# Reshaping a minibinder's interface with FlbD

The target is the flagellar protein FlbD from an Armatimonadota bacterium: MIKLTLFNDADVIVNADLIEFVERTPDTLVSLTTGKKVMVKESVEDVINKVISYRRLVAKNHRLFGPRGKNYSKTSVRGFGTWT

The starting binder has 94 residues: DPPVKFDREKGQVNGYSETKFALAAGLLANRVGLEMVADDNDPNPVIQAILSTGFRFLEEAEKLGFPDDGDEDAIEALLDKRSRQLMAILRANQ

Co-folded model of the target and the binder:
């Protein structure tokens, strides 16, 4: 995952494998494959650099990231913002 | 467990490299299908439990040589353990 900063200065930890688009609008908009969209303080270039760095590390550790015959539930749990 | 603290100026999480944390958190997220975690400006103990699970995995895995050519079988066993803990936290808070 990569850490980004929301405009309320909260941290968001995003699964980089789920990022579909990174757009300048004129702020940086990160779109996930699920339709989720988040506006972040980082520049488009900064987000891209974080994704590239993450993917480089994943390539070095491909065995741990690949399927190993483990069958976890298909139920995805999505963590969102606030529990107040 | 100690709270997970981000140092934006140093690019660190509890004194560890942010890039190492990104990789460790990515392994866990892929195992449990986690899309994102956001901590808005109010304290959230569930978010802290999620982040602490990720940091515990990083701390323990680094002692085994993660991410640089460590004991991959031991790291995988640890990943499986911490993934089950994370899934339990997420299910309890659905």
């Amino acid at each position: 995952m990569i850490k980004l900063t929301l405009f309320n200065d909260a941290d968001v930890i995003v699964n980089a494998d789920l990022i579909e688009f990174v757009e300048r609008t004129p702020d940086t908009l990160v779109s996930l494959t699920t339709g989720k969209k988040v506006m972040v303080k980082e520049s488009v270039e900064d987000v891209i650099n974080k994704v590239i760095s993450y993917r480089r590390l994943v390539a070095k550790n491909h065995r741990l990231f690949g399927p190993r015959g483990k069958n976890y539930s298909k139920t995805s749990v999505r963590g969102f913002g606030t529990w107040t | 467990d100690p709270p997970v603290k981000f140092d934006r100026e140093k690019g660190q999480v509890n004194g560890y490299s942010e890039t190492k944390f990104a990789l460790a958190a990515g392994l866990l997220a892929n195992r449990v299908g986690l899309e994102m975690v956001a901590d808005d400006n109010d304290p959230n103990p569930v978010i802290q439990a999620i982040l602490s699970t990720g940091f515990r995995f990083l701390e323990e895995a680094e002692k085994l040589g993660f991410p640089d050519d460590g004991d991959e079988d031991a790291i995988e066993a640890l990943l499986d353990k911490r993934s089950r803990q994370l899934m339990a936290i997420l299910r309890a808070n659905q």

The site combines the target's N-terminus, a strand running through Asp11, Val12 and Ile13, and a largely helical, hydrophobic patch bearing Leu57, Val58, Leu64 and Phe65. The binder's first helix lies against the N-terminus and the patch, while the loop after it follows the strand.

All structures and binding changes here are computed, with none measured in the lab. Each mutant makes one or two swaps in the best design so far and is compared with it.

## The first helix and the loops

The first mutant pairs G33I with P67T. Binder Gly33 grazes target Val77, and the backbone of Pro67 hydrogen-bonds to target Asn61. The predicted direction for binding is steeply downward. The mutant cannot be placed reliably on the target. Glycine and proline both shape loops in unusual ways, so either loss could be responsible.

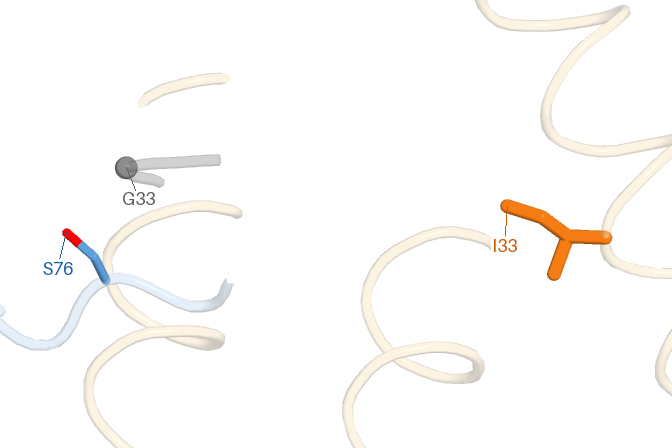
G33I is overlaid on the earlier pose near target Ser76, with the old side chain gray, the new one orange and the target blue. The close-ups each come from a single predicted structure, whose polar contacts are dashed; the text goes by what most predictions agree on, which may be fewer bonds.

Next is A22L, in the first helix, where Ala22 shares a backbone hydrogen bond with target Met1. With this swap, the binder is expected to bind far less strongly. No dependable pose emerges. The larger side chain may be hard to accommodate in this particular design, though there are no contacts to confirm it.

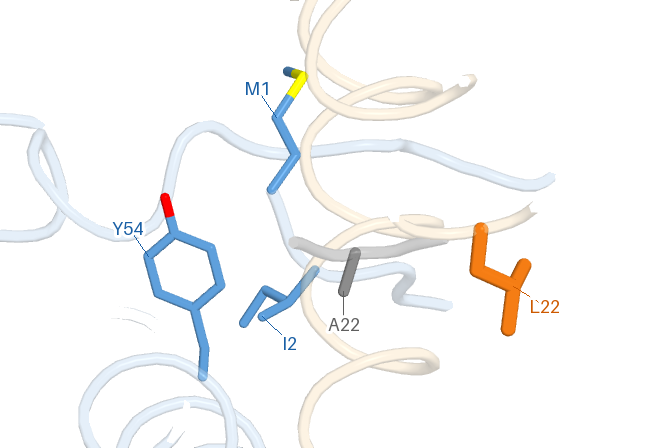
A22L is overlaid on the earlier pose beside target Met1, Ile2 and Tyr54.

A38I comes with G54M. In the loop, Ala38 rests on target Val12, while Gly54 in the second helix has no regular target partner. The pair makes for a far better predicted binder, and both swaps are carried forward. Ile38 keeps target Val12, reaches Trp83 and bonds backbone to backbone with Phe80. Binder Met54 only brushes target Met1. Extra hydrophobic packing at position 38 is a plausible cause, but methionine may also steady a helix that glycine leaves flexible.

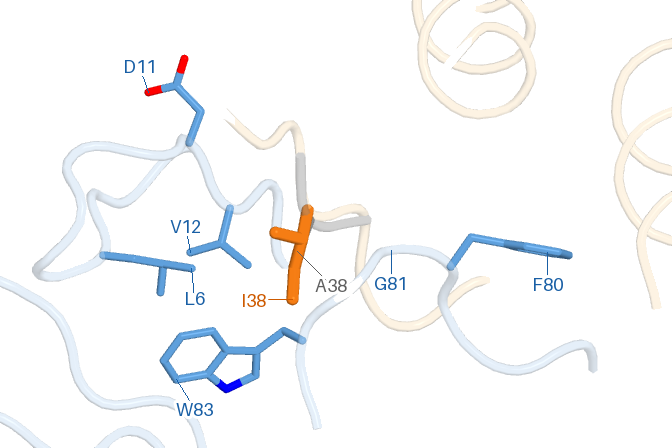
A38I is shown with target Leu6, Val12, Phe80 and Trp83.

V37W alters a loop valine whose backbone pairs with target Ile13. Following this swap, the target is predicted to be bound far worse than by the best design so far. Trp37 retains the bond and presses against target Met1 and Ile13, but binder Phe6, Arg8 and Glu18 lose contacts with target Ile13, Asp9 and Lys3, respectively. The bulky ring seems to gain its place at their expense.

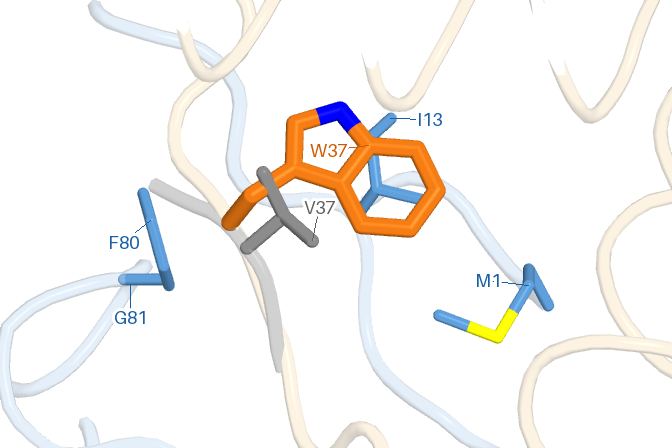
V37W is shown with target Met1, Ile13, Phe80 and Gly81.

T19M and A29I both enlarge first-helix residues: Thr19 touches target Leu57, and Ala29 touches target Met1. Modelled affinity stands far below that of the best design so far. Met19 adds target Ser53 and Ile29 adds target Asn15, while binder Asn30 loses its hydrogen bonds to target Asn15 and Asp17. Crowding by Ile29 is possible, although neither swap is tested alone.

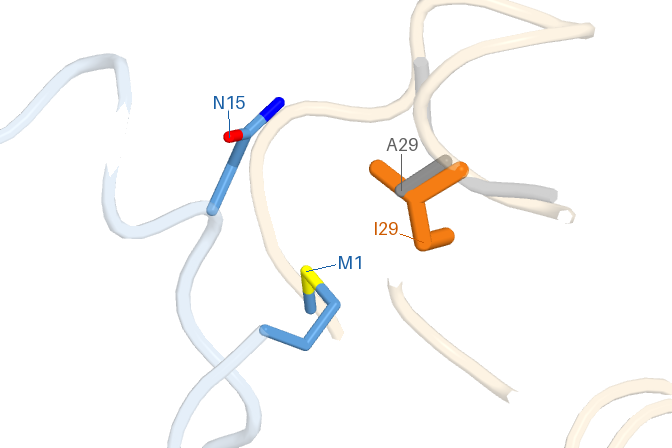
A29I is shown with target Met1 and Asn15.

L34N and M36I change the loop. The backbone of Leu34 bonds to target Asn15, while Met36 lies against target Val12, Leu32, Lys36 and Val38 and pairs with the backbone of Phe80. The call on predicted binding is strongly unfavorable. The resulting pose is uncertain. Branched isoleucine may lack methionine's flexible reach, or polar asparagine may unsettle the loop.

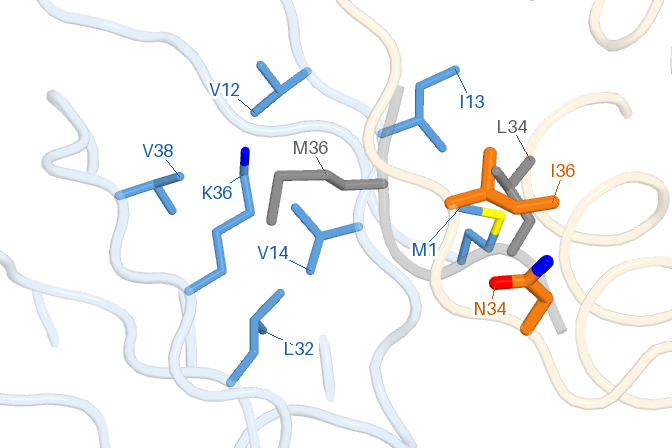
M36I and L34N are shown with target Val12, Leu32, Lys36 and Val38.

## Outer helices and polar contacts

I47Q and M87S put polar side chains in the second and third helices, where Ile47 meets target Phe80 and Met87 meets target Thr75. Predicted binding moves in neither direction, and the swaps are not kept. Both contacts disappear and the pose shifts, bringing binder Val37, Ile38 and Met54 against target Ile13, Leu6 and Met1, respectively. This packing may offset the losses, or the original contacts may matter little.

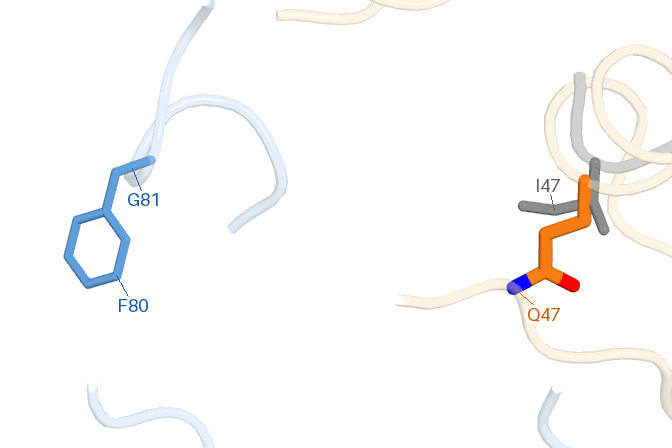
I47Q is shown with target Phe80 and Gly81.

N30L and N41K replace two asparagines. Asn30 hydrogen-bonds to target Asn15 and Asp17, and Asn41 to the backbone of target Asn8. If the binder takes both swaps, it is predicted to bind much less strongly. No trustworthy arrangement of the complex results. Leucine's side chain cannot hydrogen-bond, and lysine adds length and charge, so either could disturb the fit.

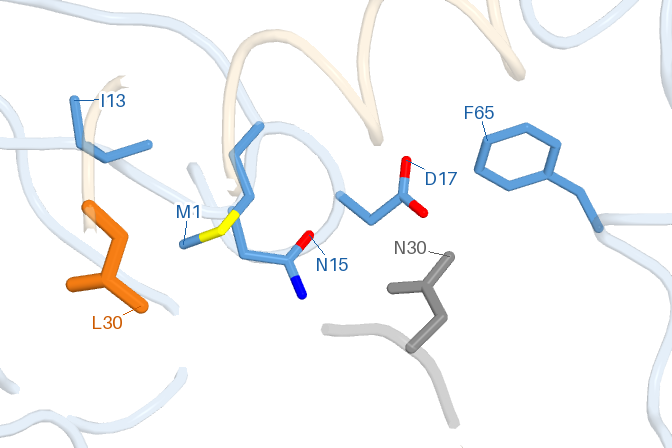
N30L is overlaid on the earlier pose near target Asn15, Asp17 and Phe65.

D68N neutralizes a loop aspartate that forms a salt bridge with target Lys60. It makes for an essentially unchanged binder in the prediction and is left behind. Asn68 has no lasting target contact. The bridge probably contributes little, as is common when water competes for charged groups.

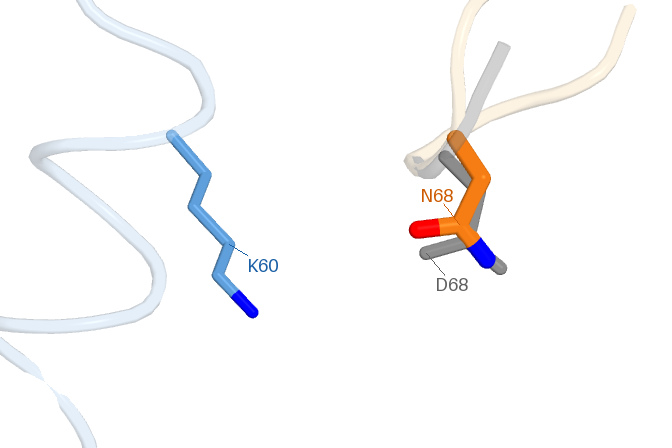
D68N is shown with target Lys60.

## Around the target's N-terminus

G26S is combined with M36Q. Gly26 lightly touches target Met1, Tyr54 and Phe65, while Met36 sits against target Val12, Leu32, Lys36 and Val38. After these swaps, the target is expected to be held far more weakly than by the best design so far. The binder's placement is unresolved. Serine may crowd a close approach, or glutamine may suit the mostly hydrophobic surroundings poorly.

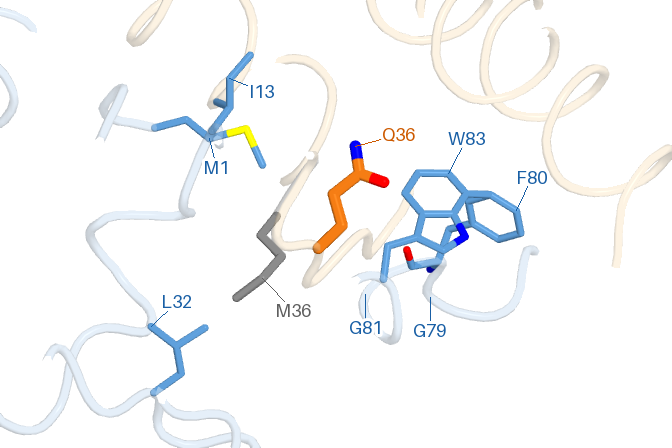
M36Q is shown with target Met1, Ile13, Leu32, Phe80 and Trp83.

A25V and L34Q follow. Ala25 contacts target Met1, and Leu34 makes its backbone bond to target Asn15. Computed affinity falls far below that of the best design so far. Without a reliable pose, the cause stays open. Valine is less comfortable in a helix than alanine, and both mutants with a polar residue at position 34 fare badly, though each carries another swap.

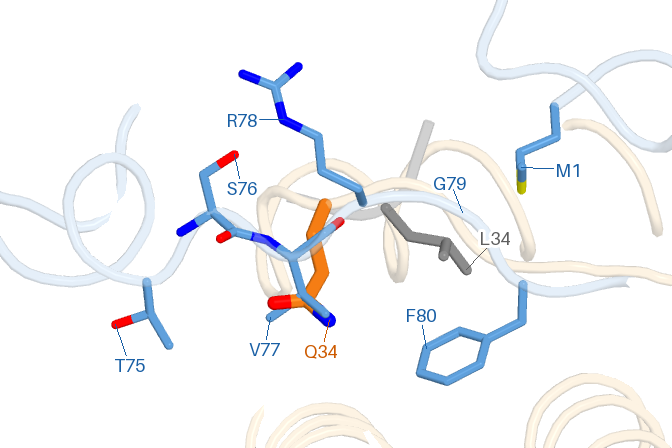
L34Q is overlaid on the earlier pose near target Met1, Val77, Arg78 and Phe80.

A22L is now made in the design carrying Ile38 and Met54, where Ala22 still bonds to the backbone of target Met1. The call on predicted binding is strongly favorable, and the swap is kept. Leu22 preserves that bond and nestles against target Met1, Ile2 and Lys3, apparently outweighing lost contacts with target Asp9 and Leu57. The same swap does badly in the starting design, so its value depends on A38I, G54M or both. Perhaps they hold the binder in a position that leaves room for leucine.

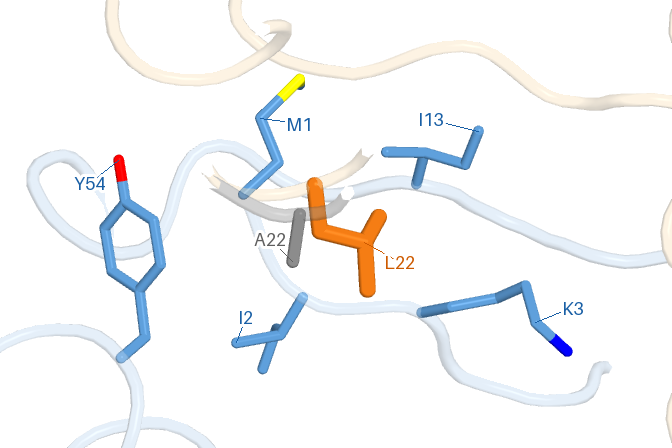
A22L is shown with target Met1, Ile2, Lys3, Ile13 and Tyr54.

## Along the target's strand

L27A is paired with D40V. Leu27 leans on target Phe65, and Asp40 only skims target Ala10 and Thr82. Predicted binding moves upward, and both swaps join the best design so far. Ala27 still reaches target Phe65, while Val40 pairs with the backbone of target Asp11 and packs against Asp11 and Ile13. The pose shifts: binder Arg8 gains a salt bridge to target Asp9, and binder Asn30 gives up its hydrogen bonds, which thus appear dispensable here. Removing a negative charge beside an acidic strand may help, but the swaps' contributions cannot be separated.

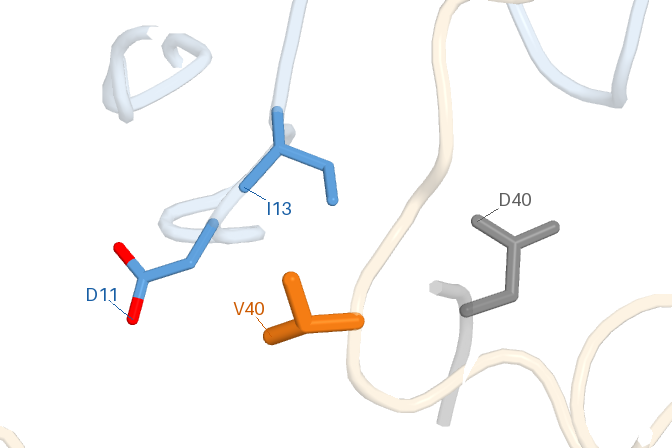
D40V is shown with target Asp11 and Ile13, with the old binder overlaid on the new pose.

V32A comes with M36F. Val32 has no consistent target contact, and Met36 now only brushes target Met1, Ile13 and Val14. So edited, the binder is expected to bind less strongly. Ala32 still makes no steady contact, while Phe36 meets target Met1 and bonds through its backbone to target Asn15. The pose moves, and binder Ala29, Glu35 and Val37 lose packing, suggesting that the rearrangement costs more than it returns.

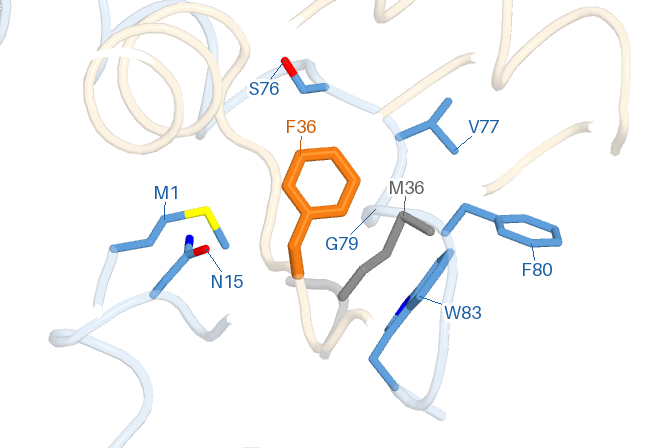
M36F is shown with target Met1, Asn15, Phe80 and Trp83.

## The target's helical patch

G26W and A27M add bulk to the first helix. Gly26 just reaches target Met1, Tyr54 and Phe65, and Ala27 rests on that same phenylalanine. Together they make for a far worse predicted binder. Trp26 hydrogen-bonds to target Asp17 and Tyr54 and lies against Tyr54 and Val58, while Met27 keeps target Phe65. However, the pose shifts and binder Leu22, Ala29 and Asn30 lose contacts. The added volume may lever the helix out of position.

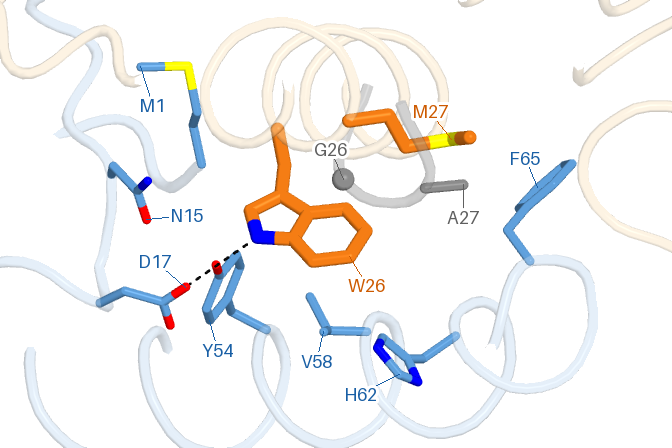
G26W and A27M are shown with target Asp17, Tyr54, Val58 and Phe65.

L23M is joined by M54K. Leu23 covers target Leu57, Val58 and Phe65, and Met54 grazes target Met1 and Ile13. Following these swaps, modelled binding is far poorer than for the best design so far. Both new residues keep the same partners, so local contacts explain little. The pose shifts, however, and binder Arg8 loses its bridge to target Asp9. A charge near hydrophobic residues could be responsible, as could methionine's greater flexibility at position 23.

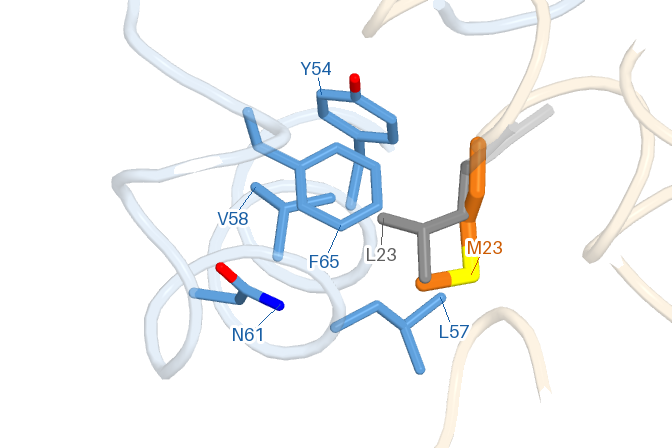
L23M is shown with target Leu57, Val58 and Phe65.

L23F and E76Y introduce aromatic rings. Leu23 sits on the same hydrophobic patch, and Glu76 forms a salt bridge with target Arg63. Predicted affinity stands below that of the best design so far. Phe23 extends its contacts to target Tyr54 and Asn61, while Tyr76 trades the bridge for packing against target Leu64 and Arg68. The lost charge pair or a strained ring fit may outweigh the broader contact.

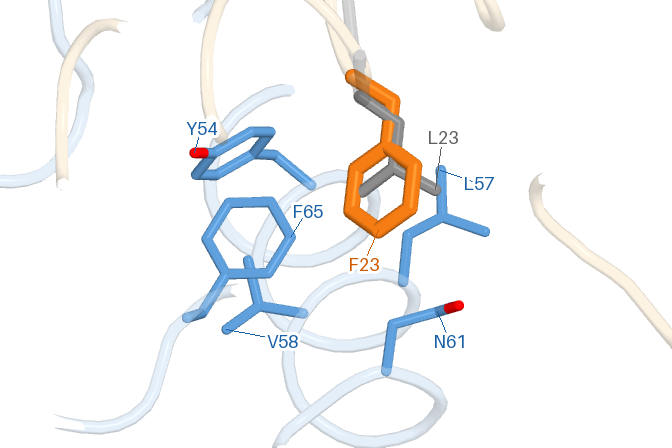
L23F is shown with target Tyr54, Leu57, Val58, Asn61 and Phe65.

## The whole interface

The best design overall carries A22L, L27A, A38I, D40V and G54M, and is predicted to bind far better than the start, in a confidently modelled pose: DPPVKFDREKGQVNGYSETKFLLAAGALANRVGLEMVIDVNDPNPVIQAILSTMFRFLEEAEKLGFPDDGDEDAIEALLDKRSRQLMAILRANQ

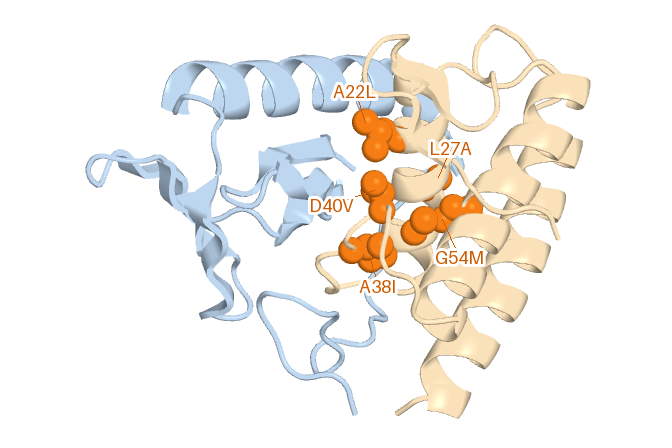
The final complex shows the target in pale blue and the binder in pale orange, with side chains that differ from the start as orange spheres.

The predictions favor a binder that follows FlbD's strand with backbone hydrogen bonds and medium-sized hydrophobic side chains. Ile38 and Val40 pair with target Ile13 and Asp11, and Val37 packs against target Val12 and Val14. On the first helix, they favor Leu22 against the target's N-terminus, once Ile38 and Met54 are present, along with Leu23 on the helical patch and small residues at positions 25, 26, 27 and 29.

Complementary charges border this core. Binder Arg8 meets target Asp9 and Asp11, binder Glu18 meets target Lys3, and binder Glu72, Asp73 and Glu76 gather around target Arg63.

The predictions disfavor tryptophan at binder position 37. More tentatively, since the evidence comes from paired swaps, they argue against aromatic rings at 23, 26 and 36, polar residues at 34 and 36, lysine at 54, and replacing Gly33 or Pro67. Above all, they discourage bulk that gains local contacts while displacing the rest of the interface.